User: The target is a phage tail protein.

Target sequence: MLHFDLDWQQLRGVATELEASEKQFKAALSRACNRTAATLRKMSGRGLKDELQLRTMAAMRKRLKSIRLRTRQQGVVLWYGLNDLPVSSFKGRAKQTSDGATFRDQKFDGAFVGRSTVKGKRTVFKRAGKARLPITEQLMPIKDKAEIFIEDEIFTQVEEIFWKHFERDIKARVKYFETSDRWA

Starting minibinder: QFNFGLLIFLLKEILEEFEEQGDDDDEWIKEELEELIEEELNEMDPDPEEREEYRREMEEEAKEFLRAFRRR

A model of the two together, with the target as the first chain:
Amino acid sequence: MLHFDLDWQQLRGVATELEASEKQFKAALSRACNRTAATLRKMSGRGLKDELQLRTMAAMRKRLKSIRLRTRQQGVVLWYGLNDLPVSSFKGRAKQTSDGATFRDQKFDGAFVGRSTVKGKRTVFKRAGKARLPITEQLMPIKDKAEIFIEDEIFTQVEEIFWKHFERDIKARVKYFETSDRWA
Amino acid sequence: QFNFGLLIFLLKEILEEFEEQGDDDDEWIKEELEELIEEELNEMDPDPEEREEYRREMEEEAKEFLRAFRRR
Repeated sequence: MLHFDLDWQQLRGVATELEASEKQFKAALSRACNRTAATLRKMSGRGLKDELQLRTMAAMRKRLKSIRLRTRQQGVVLWYGLNDLPVSSFKGRAKQTSDGATFRDQKFDGAFVGRSTVKGKRTVFKRAGKARLPITEQLMPIKDKAEIFIEDEIFTQVEEIFWKHFERDIKARVKYFETSDRWA
Repeated sequence: QFNFGLLIFLLKEILEEFEEQGDDDDEWIKEELEELIEEELNEMDPDPEEREEYRREMEEEAKEFLRAFRRR
């Protein structure tokens, strides 16, 4: 969870200059949070795909839904939770060893290389217990790398992105609602 | 009454953002457009019957705008 403070005086100054109502100001804040989260999801997806060398954006898309922004008391809080991904999500080839399997710099003791029945992709499995089944696809431990990437490359841009979304929304909201009052 | 001008402005902002990021994932685009429509409906907070009428109108406008945006 990451946090940045808002310059409330500057935000309200824009709203006052535009003669926005309190309702419009609150709506613009809420929209700015939602739009900023959407922007960060796209940036994070593209950046993490490259940083982690993932095969496709699909591997990341549903996890990126965890990225959310909400206003709290004196600022904005960024929520996110990125779980580890299965080996099959990554570019590259797993290797069988005498005591397990490897993929990149990760060792999977007691695991074996196999093919997914769904997509036919080479990956790493491990038996849950002593029985031949069930087997579980192994995960790459990417959580720390993903968090560092978001903190260093994505979150450093969040205030600028939020301001742009807020300013655009409140200006449009005031402009178009004035026009719509004449819709009789 | 609903203001289509604001809706079109927001649809344009969303589509241009996807274009700038080089992202052509149709499912992702549709998800964001659907999220926008739900946000607008929640803000209007209309009666349940009116909510469905507004949703259909917004969805139709979004489809038409997306089609026009892709032709340019």

Nothing here is measured; all structures and outcomes come from a structure prediction model.

In the binder's first helix, Phe9 rests against target Arg168, Ala172 and Tyr176, and Glu13 forms a salt bridge with that arginine. Would Phe9→Tyr with Glu13→Pro be an upgrade?

Reply: No, a large predicted downgrade. The binder cannot be placed reliably on the target. Proline removes a charge and probably disrupts the helix, but its effect cannot be separated from tyrosine's.

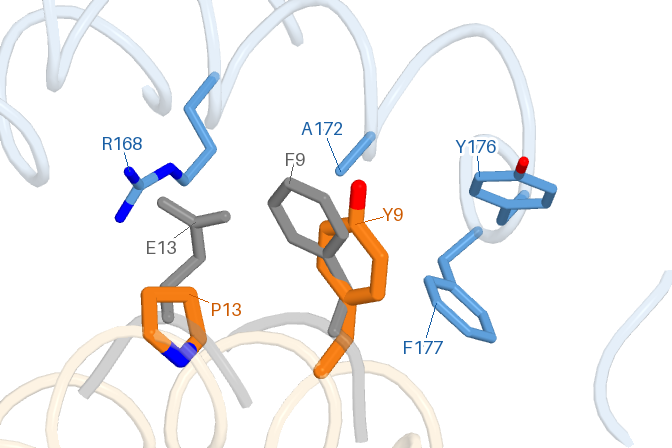
Phe9→Tyr and Glu13→Pro near target Arg168 and Tyr176, with old side chains gray, new ones orange and target residues blue. Throughout, dashed lines are the polar contacts of just the one model drawn; the discussion ignores those that don't recur across predictions.

User: Binder Glu17 pairs with target Arg35 and Lys42 and hydrogen-bonds to Thr39, while binder Gln21 grazes target Lys42, Met43 and Arg46. What is the expected effect of Glu17→Tyr with Gln21→Glu?

Reply: They are expected to diminish binding sharply. No dependable pose emerges. Losing the acid between two positive side chains is a plausible cause, though neither substitution is isolated.

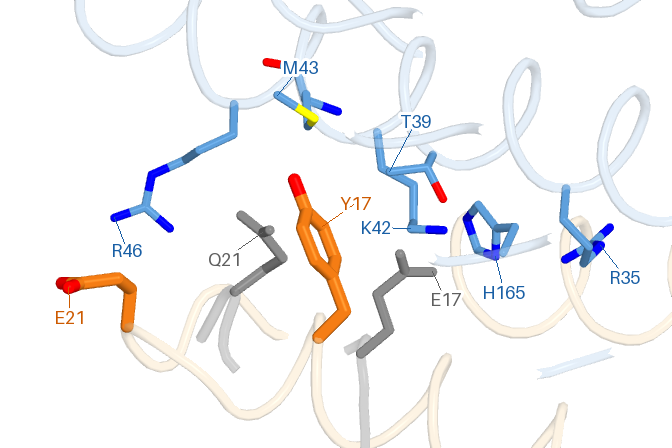
Glu17→Tyr and Gln21→Glu near target Arg35, Thr39 and Lys42.

User: Asp25, in a binder loop, forms a salt bridge with target Arg61. Does Asp25→Ile outperform the starting design?

Reply: No, it is predicted to underperform by a wide margin. Its placement is also uncertain. Isoleucine cannot pair with arginine and may suit the loop poorly.

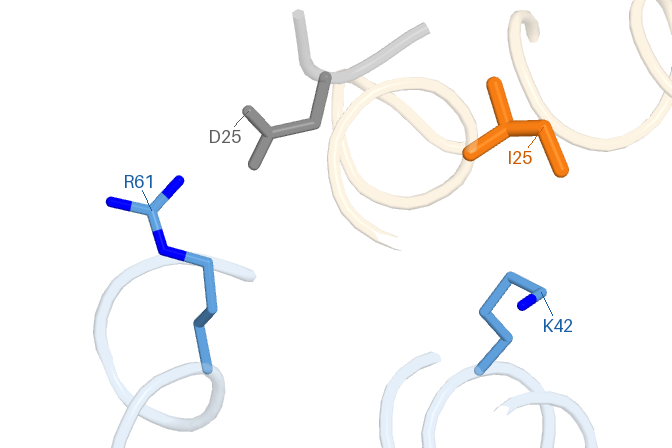
Asp25→Ile laid onto the earlier design's pose, near target Lys42 and Arg61.

User: Binder Leu10 just reaches target Arg31 and Asp169, while Glu57, in the binder's third helix, has no lasting contact. Would Leu10→Phe with Glu57→Gln be an upgrade?

Reply: Yes, a predicted upgrade, and this design becomes the current lead. Phe10 lies against target Arg31, Asp169 and Arg173, while Gln57 stays unengaged. Binder Glu13 and Glu40 gain salt bridges to target Arg31 and Arg173 respectively, though some packing elsewhere is lost. The ring may fill space that leucine leaves open, but this pair alone cannot assign credit.

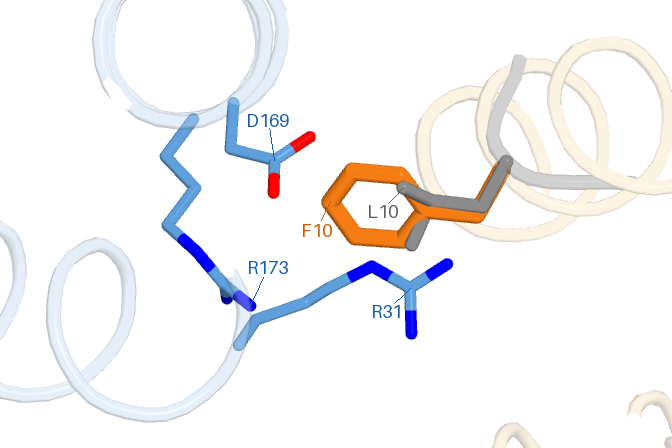
Leu10→Phe near target Arg31, Asp169 and Arg173.

User: Phe4, at the start of the binder's first helix, makes no consistent target contact. What should I expect from Phe4→Met?

Reply: It is expected to enhance binding, and it joins the current lead. Met4 forms a backbone-to-backbone hydrogen bond with target Arg182 and touches Ala184, while binder Asn3 gains contact with target Trp183. The flexible side chain probably lets the target's C-terminal end settle alongside the binder.

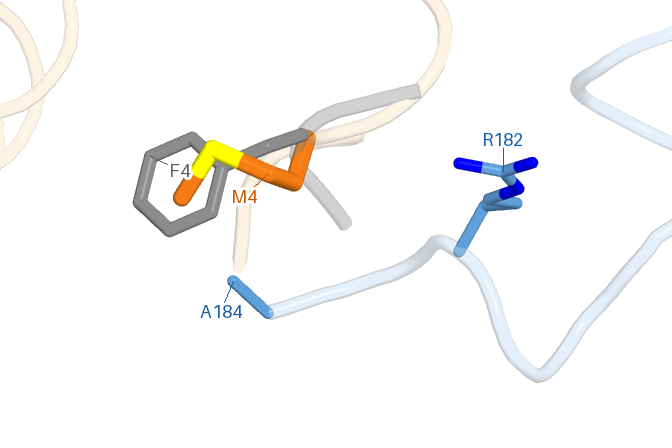
Phe4→Met near target Arg182 and Ala184.

User: Glu32, in the binder's second helix, bridges target Arg35 and Lys42. Does Glu32→Gln outperform the current lead?

Reply: No, it underperforms badly in the prediction. Gln32 keeps only a hydrogen bond to target Arg35, and binder Glu17 also lets go of target Lys42. New salt bridges elsewhere do not compensate. Since the shape hardly changes, the charge seems to be what matters.

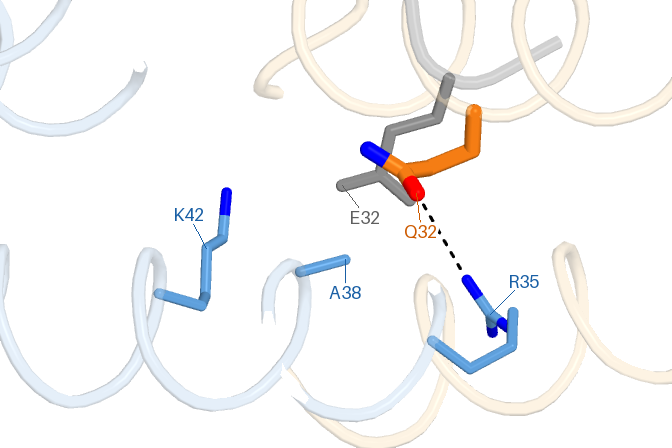
Glu32→Gln near target Arg35, Ala38 and Lys42.

User: Binder Gly5 skims target Tyr176 and Arg182. Suppose someone swaps in Gly5→Pro. Is that an upgrade?

Reply: No, more of a wash as modelled, so it is not kept. Pro5 leans on target Tyr176. Proline is probably tolerated because a helix's first turn does not need its backbone amide hydrogen.

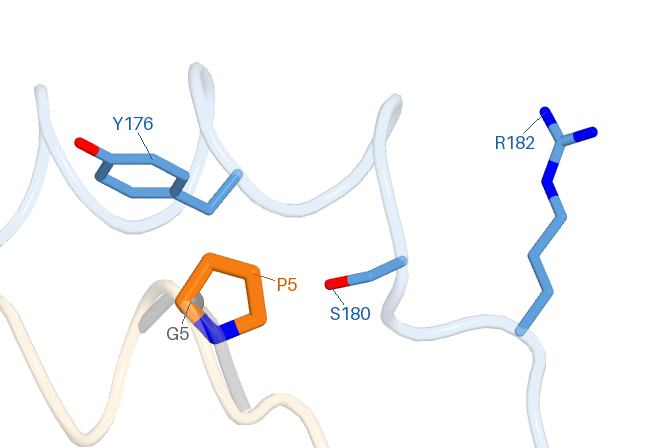
Gly5→Pro near target Tyr176, Ser180 and Arg182.

User: Binder Gln1 sits against target Ala184. What is the expected effect of Gln1→Gly?

Reply: Essentially no effect is expected, and Gln1 stays. Glycine only brushes target Trp183 and Ala184, suggesting that this terminal side chain contributes little.

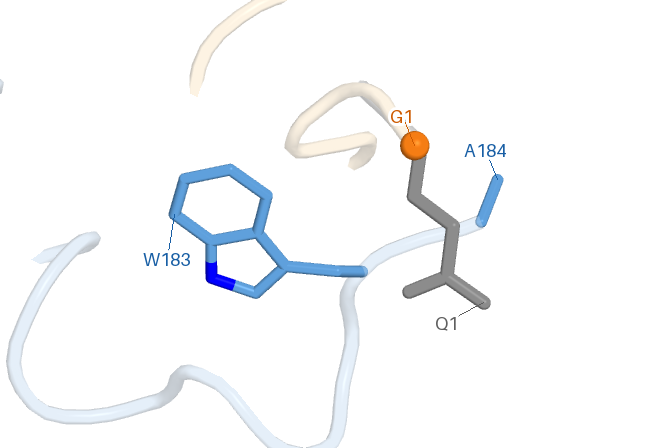
Gln1→Gly near target Trp183 and Ala184.

User: Leu36, in the binder's second helix, lightly touches target Arg31. Does Leu36→Ala outperform the current lead?

Reply: No, it is predicted to underperform. Ala36 makes no steady contact, and binder Asn3 loses target Trp183. So faint an original contact hardly explains the result; leucine may help support the binder's own fold.

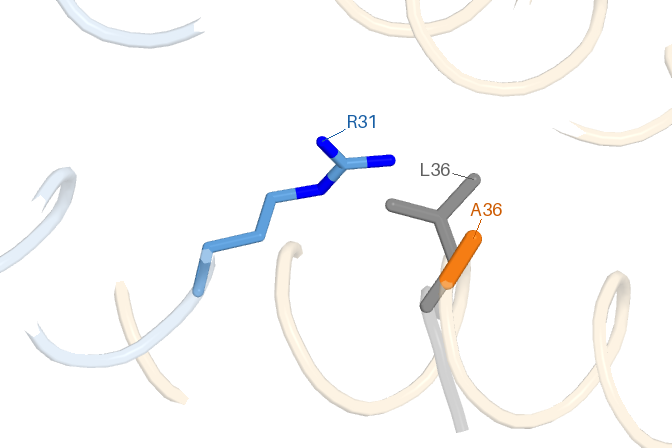
Leu36→Ala near target Arg31.

User: Binder Asn3 hydrogen-bonds to the backbone of target Tyr176 and touches Trp183. Binder Phe9 covers target Arg168, Ala172 and Tyr176. Would Asn3→Tyr with Phe9→Met be an upgrade?

Reply: No, a steep computed downgrade. Tyr3 disengages, and Met9 retains only target Arg168. The binder shifts, its Leu6 leaving target Ala172, Arg173 and Tyr176 as its Phe2 moves in. Either substitution, or both, could be unseating this patch.

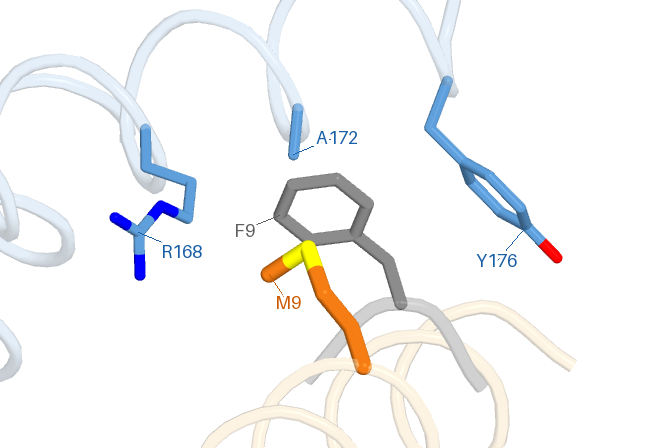
Phe9→Met near target Arg168, Ala172 and Tyr176.

User: Binder Leu36 grazes target Arg31, and binder Met44 has no stable contact. What should I expect from Leu36→Ala with Met44→Glu?

Reply: They are expected to diminish binding greatly. Ala36 grazes the same arginine, Glu44 stays unengaged, and binder Phe9 loses target Arg168. The drop exceeds that of Leu36→Ala alone, suggesting an added cost from Glu44 that its contacts do not explain.

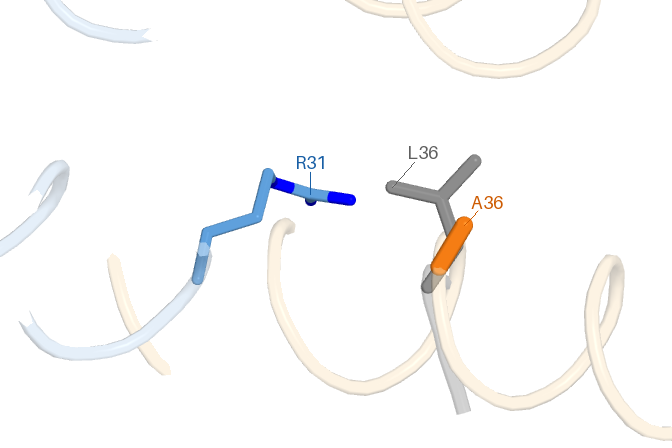
Leu36→Ala beside target Arg31.

User: Binder Gln1 touches target Ala184, and binder Phe18 lies against target Lys42. Does Gln1→Val with Phe18→Lys outperform the current lead?

Reply: No, its predicted binding is far poorer. Val1 only skims target Ser180, Lys18 finds no partner, and binder Glu17 loses its packing against target Thr39 and Lys42. Lysine may be repelled by this positive surface, although valine could also contribute.

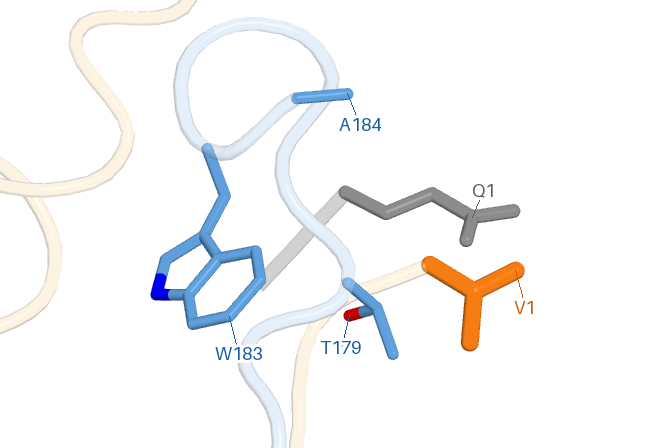
Gln1→Val near target Thr179, Trp183 and Ala184.

User: In the current lead, Gln21 rests on target Lys42. Would Gln21→Leu be an upgrade?

Reply: No, the prediction is a wash, so Gln21 remains. Leu21 contacts target Lys42 and Met43, with a backbone hydrogen bond to Arg46. These additions may simply offset the loss of a polar side chain near charged residues.

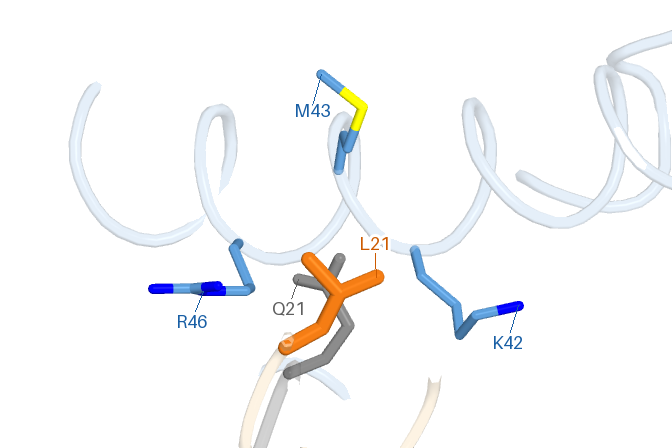
Gln21→Leu near target Lys42, Met43 and Arg46.

User: Glu39, in the binder's second helix, pairs with target Arg31 and hydrogen-bonds to Asn34. What is the expected effect of Glu39→Thr?

Reply: It is expected to weaken binding severely. Thr39 still touches target Arg31, but both polar interactions vanish and packing rearranges elsewhere. A short, neutral side chain apparently cannot replace glutamate's reach and charge.

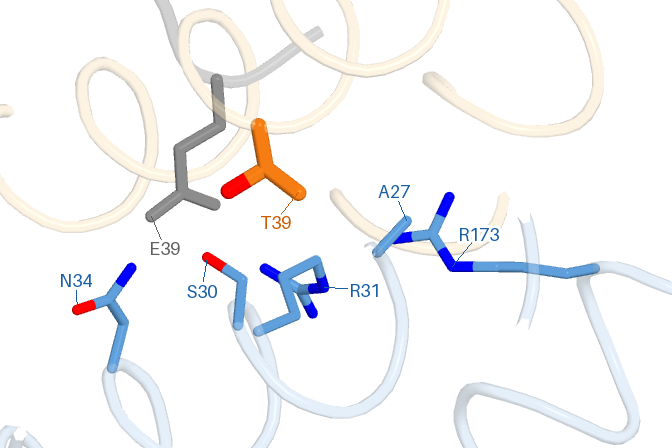
Glu39→Thr near target Arg31 and Asn34.

User: Binder Phe10 contacts target Arg31, Asp169 and Arg173. Does Phe10→Leu outperform the current lead?

Reply: No, it underperforms in the model. Leucine scarcely reaches target Arg31 and Asp169. Because binder Gln57 is retained, this isolates position 10 and supports the idea that the larger ring fits better.

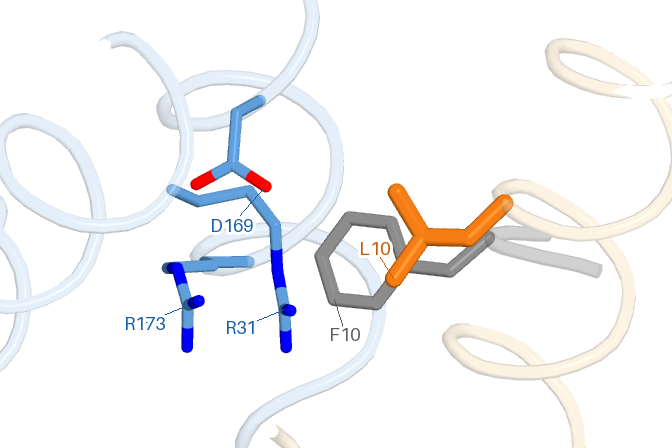
Phe10→Leu near target Arg31, Asp169 and Arg173.

User: Glu43, late in the binder's second helix, forms a salt bridge with target Arg173. Would Glu43→Tyr be an upgrade?

Reply: No, predicted binding is about the same, and Glu43 stays. Tyr43 lies against target Lys23, Gln24 and Ala27, with a backbone hydrogen bond to that lysine. The new contacts probably balance the lost salt bridge.

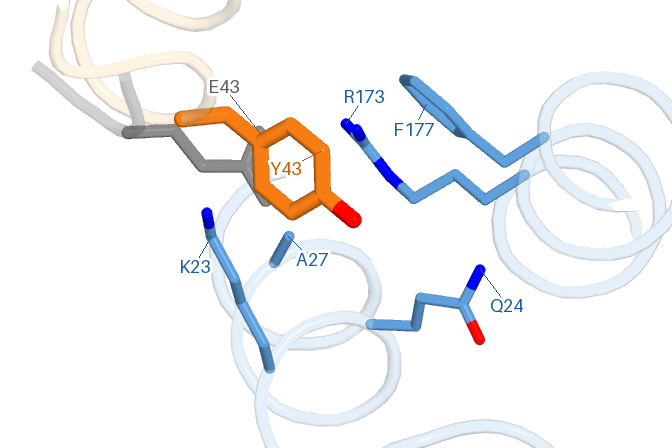
Glu43→Tyr near target Lys23, Gln24, Ala27 and Arg173.

User: Binder Asn3 touches target Tyr176 and Trp183, hydrogen-bonding to the tyrosine's backbone. What should I expect from Asn3→Gln?

Reply: It is expected to diminish binding. Gln3 instead touches target Phe177 and hydrogen-bonds to Ser180. The extra methylene probably carries the amide past its original backbone partner.

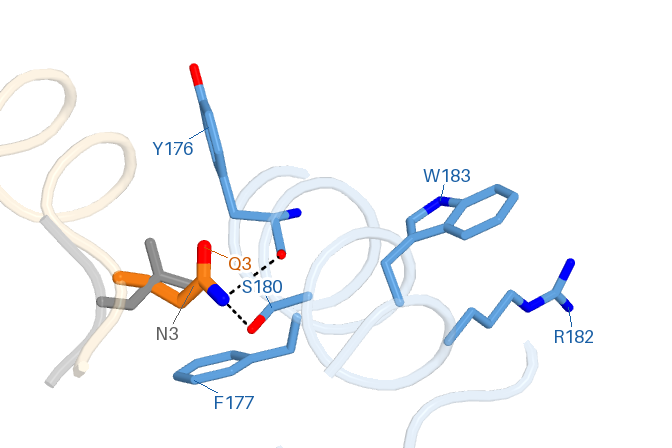
Asn3→Gln near target Tyr176, Phe177, Ser180 and Trp183.

User: Which design is best overall?

Reply: The one carrying Phe4→Met, Leu10→Phe and Glu57→Gln. It is predicted to bind far better than the start, with a confidently modelled interface.

Final sequence: QFNMGLLIFFLKEILEEFEEQGDDDDEWIKEELEELIEEELNEMDPDPEEREEYRRQMEEEAKEFLRAFRRR

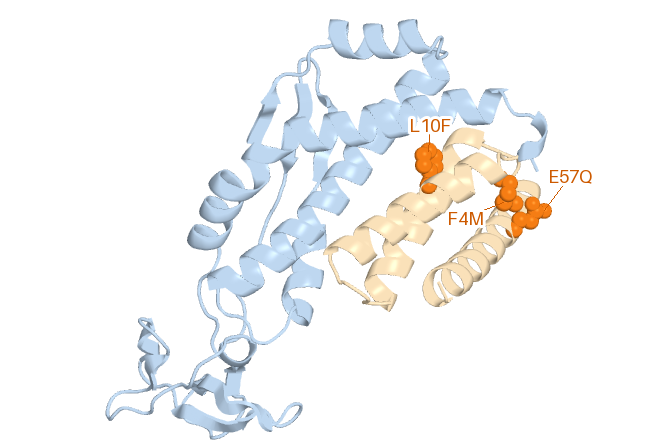
The final complex, with the target pale blue, the binder pale orange and side chains that differ from the start as orange spheres.

User: What does this target want from a binder?

Reply: The predictions favor acids facing its positive surface: binder Asp25 at target Arg61, binder Glu32 at target Arg35 and Lys42, and binder Glu39 at target Arg31. They also favor an aromatic ring at binder position 10 and, beside the target's C-terminal region, a short amide at 3 and flexible methionine at 4. Binder Phe9, Glu13, Glu17 and Phe18 look worth keeping, though that evidence comes from paired substitutions.

Binder positions 1, 5, 21 and 43 each tolerate a replacement, but extra contacts there bring no predicted gain. The predictions argue against neutralizing the key acids, lengthening binder Asn3 or shrinking binder Phe10 or Leu36. More tentatively, they disfavor a mid-helix proline, an acid at binder position 44 and a positive charge facing target Lys42.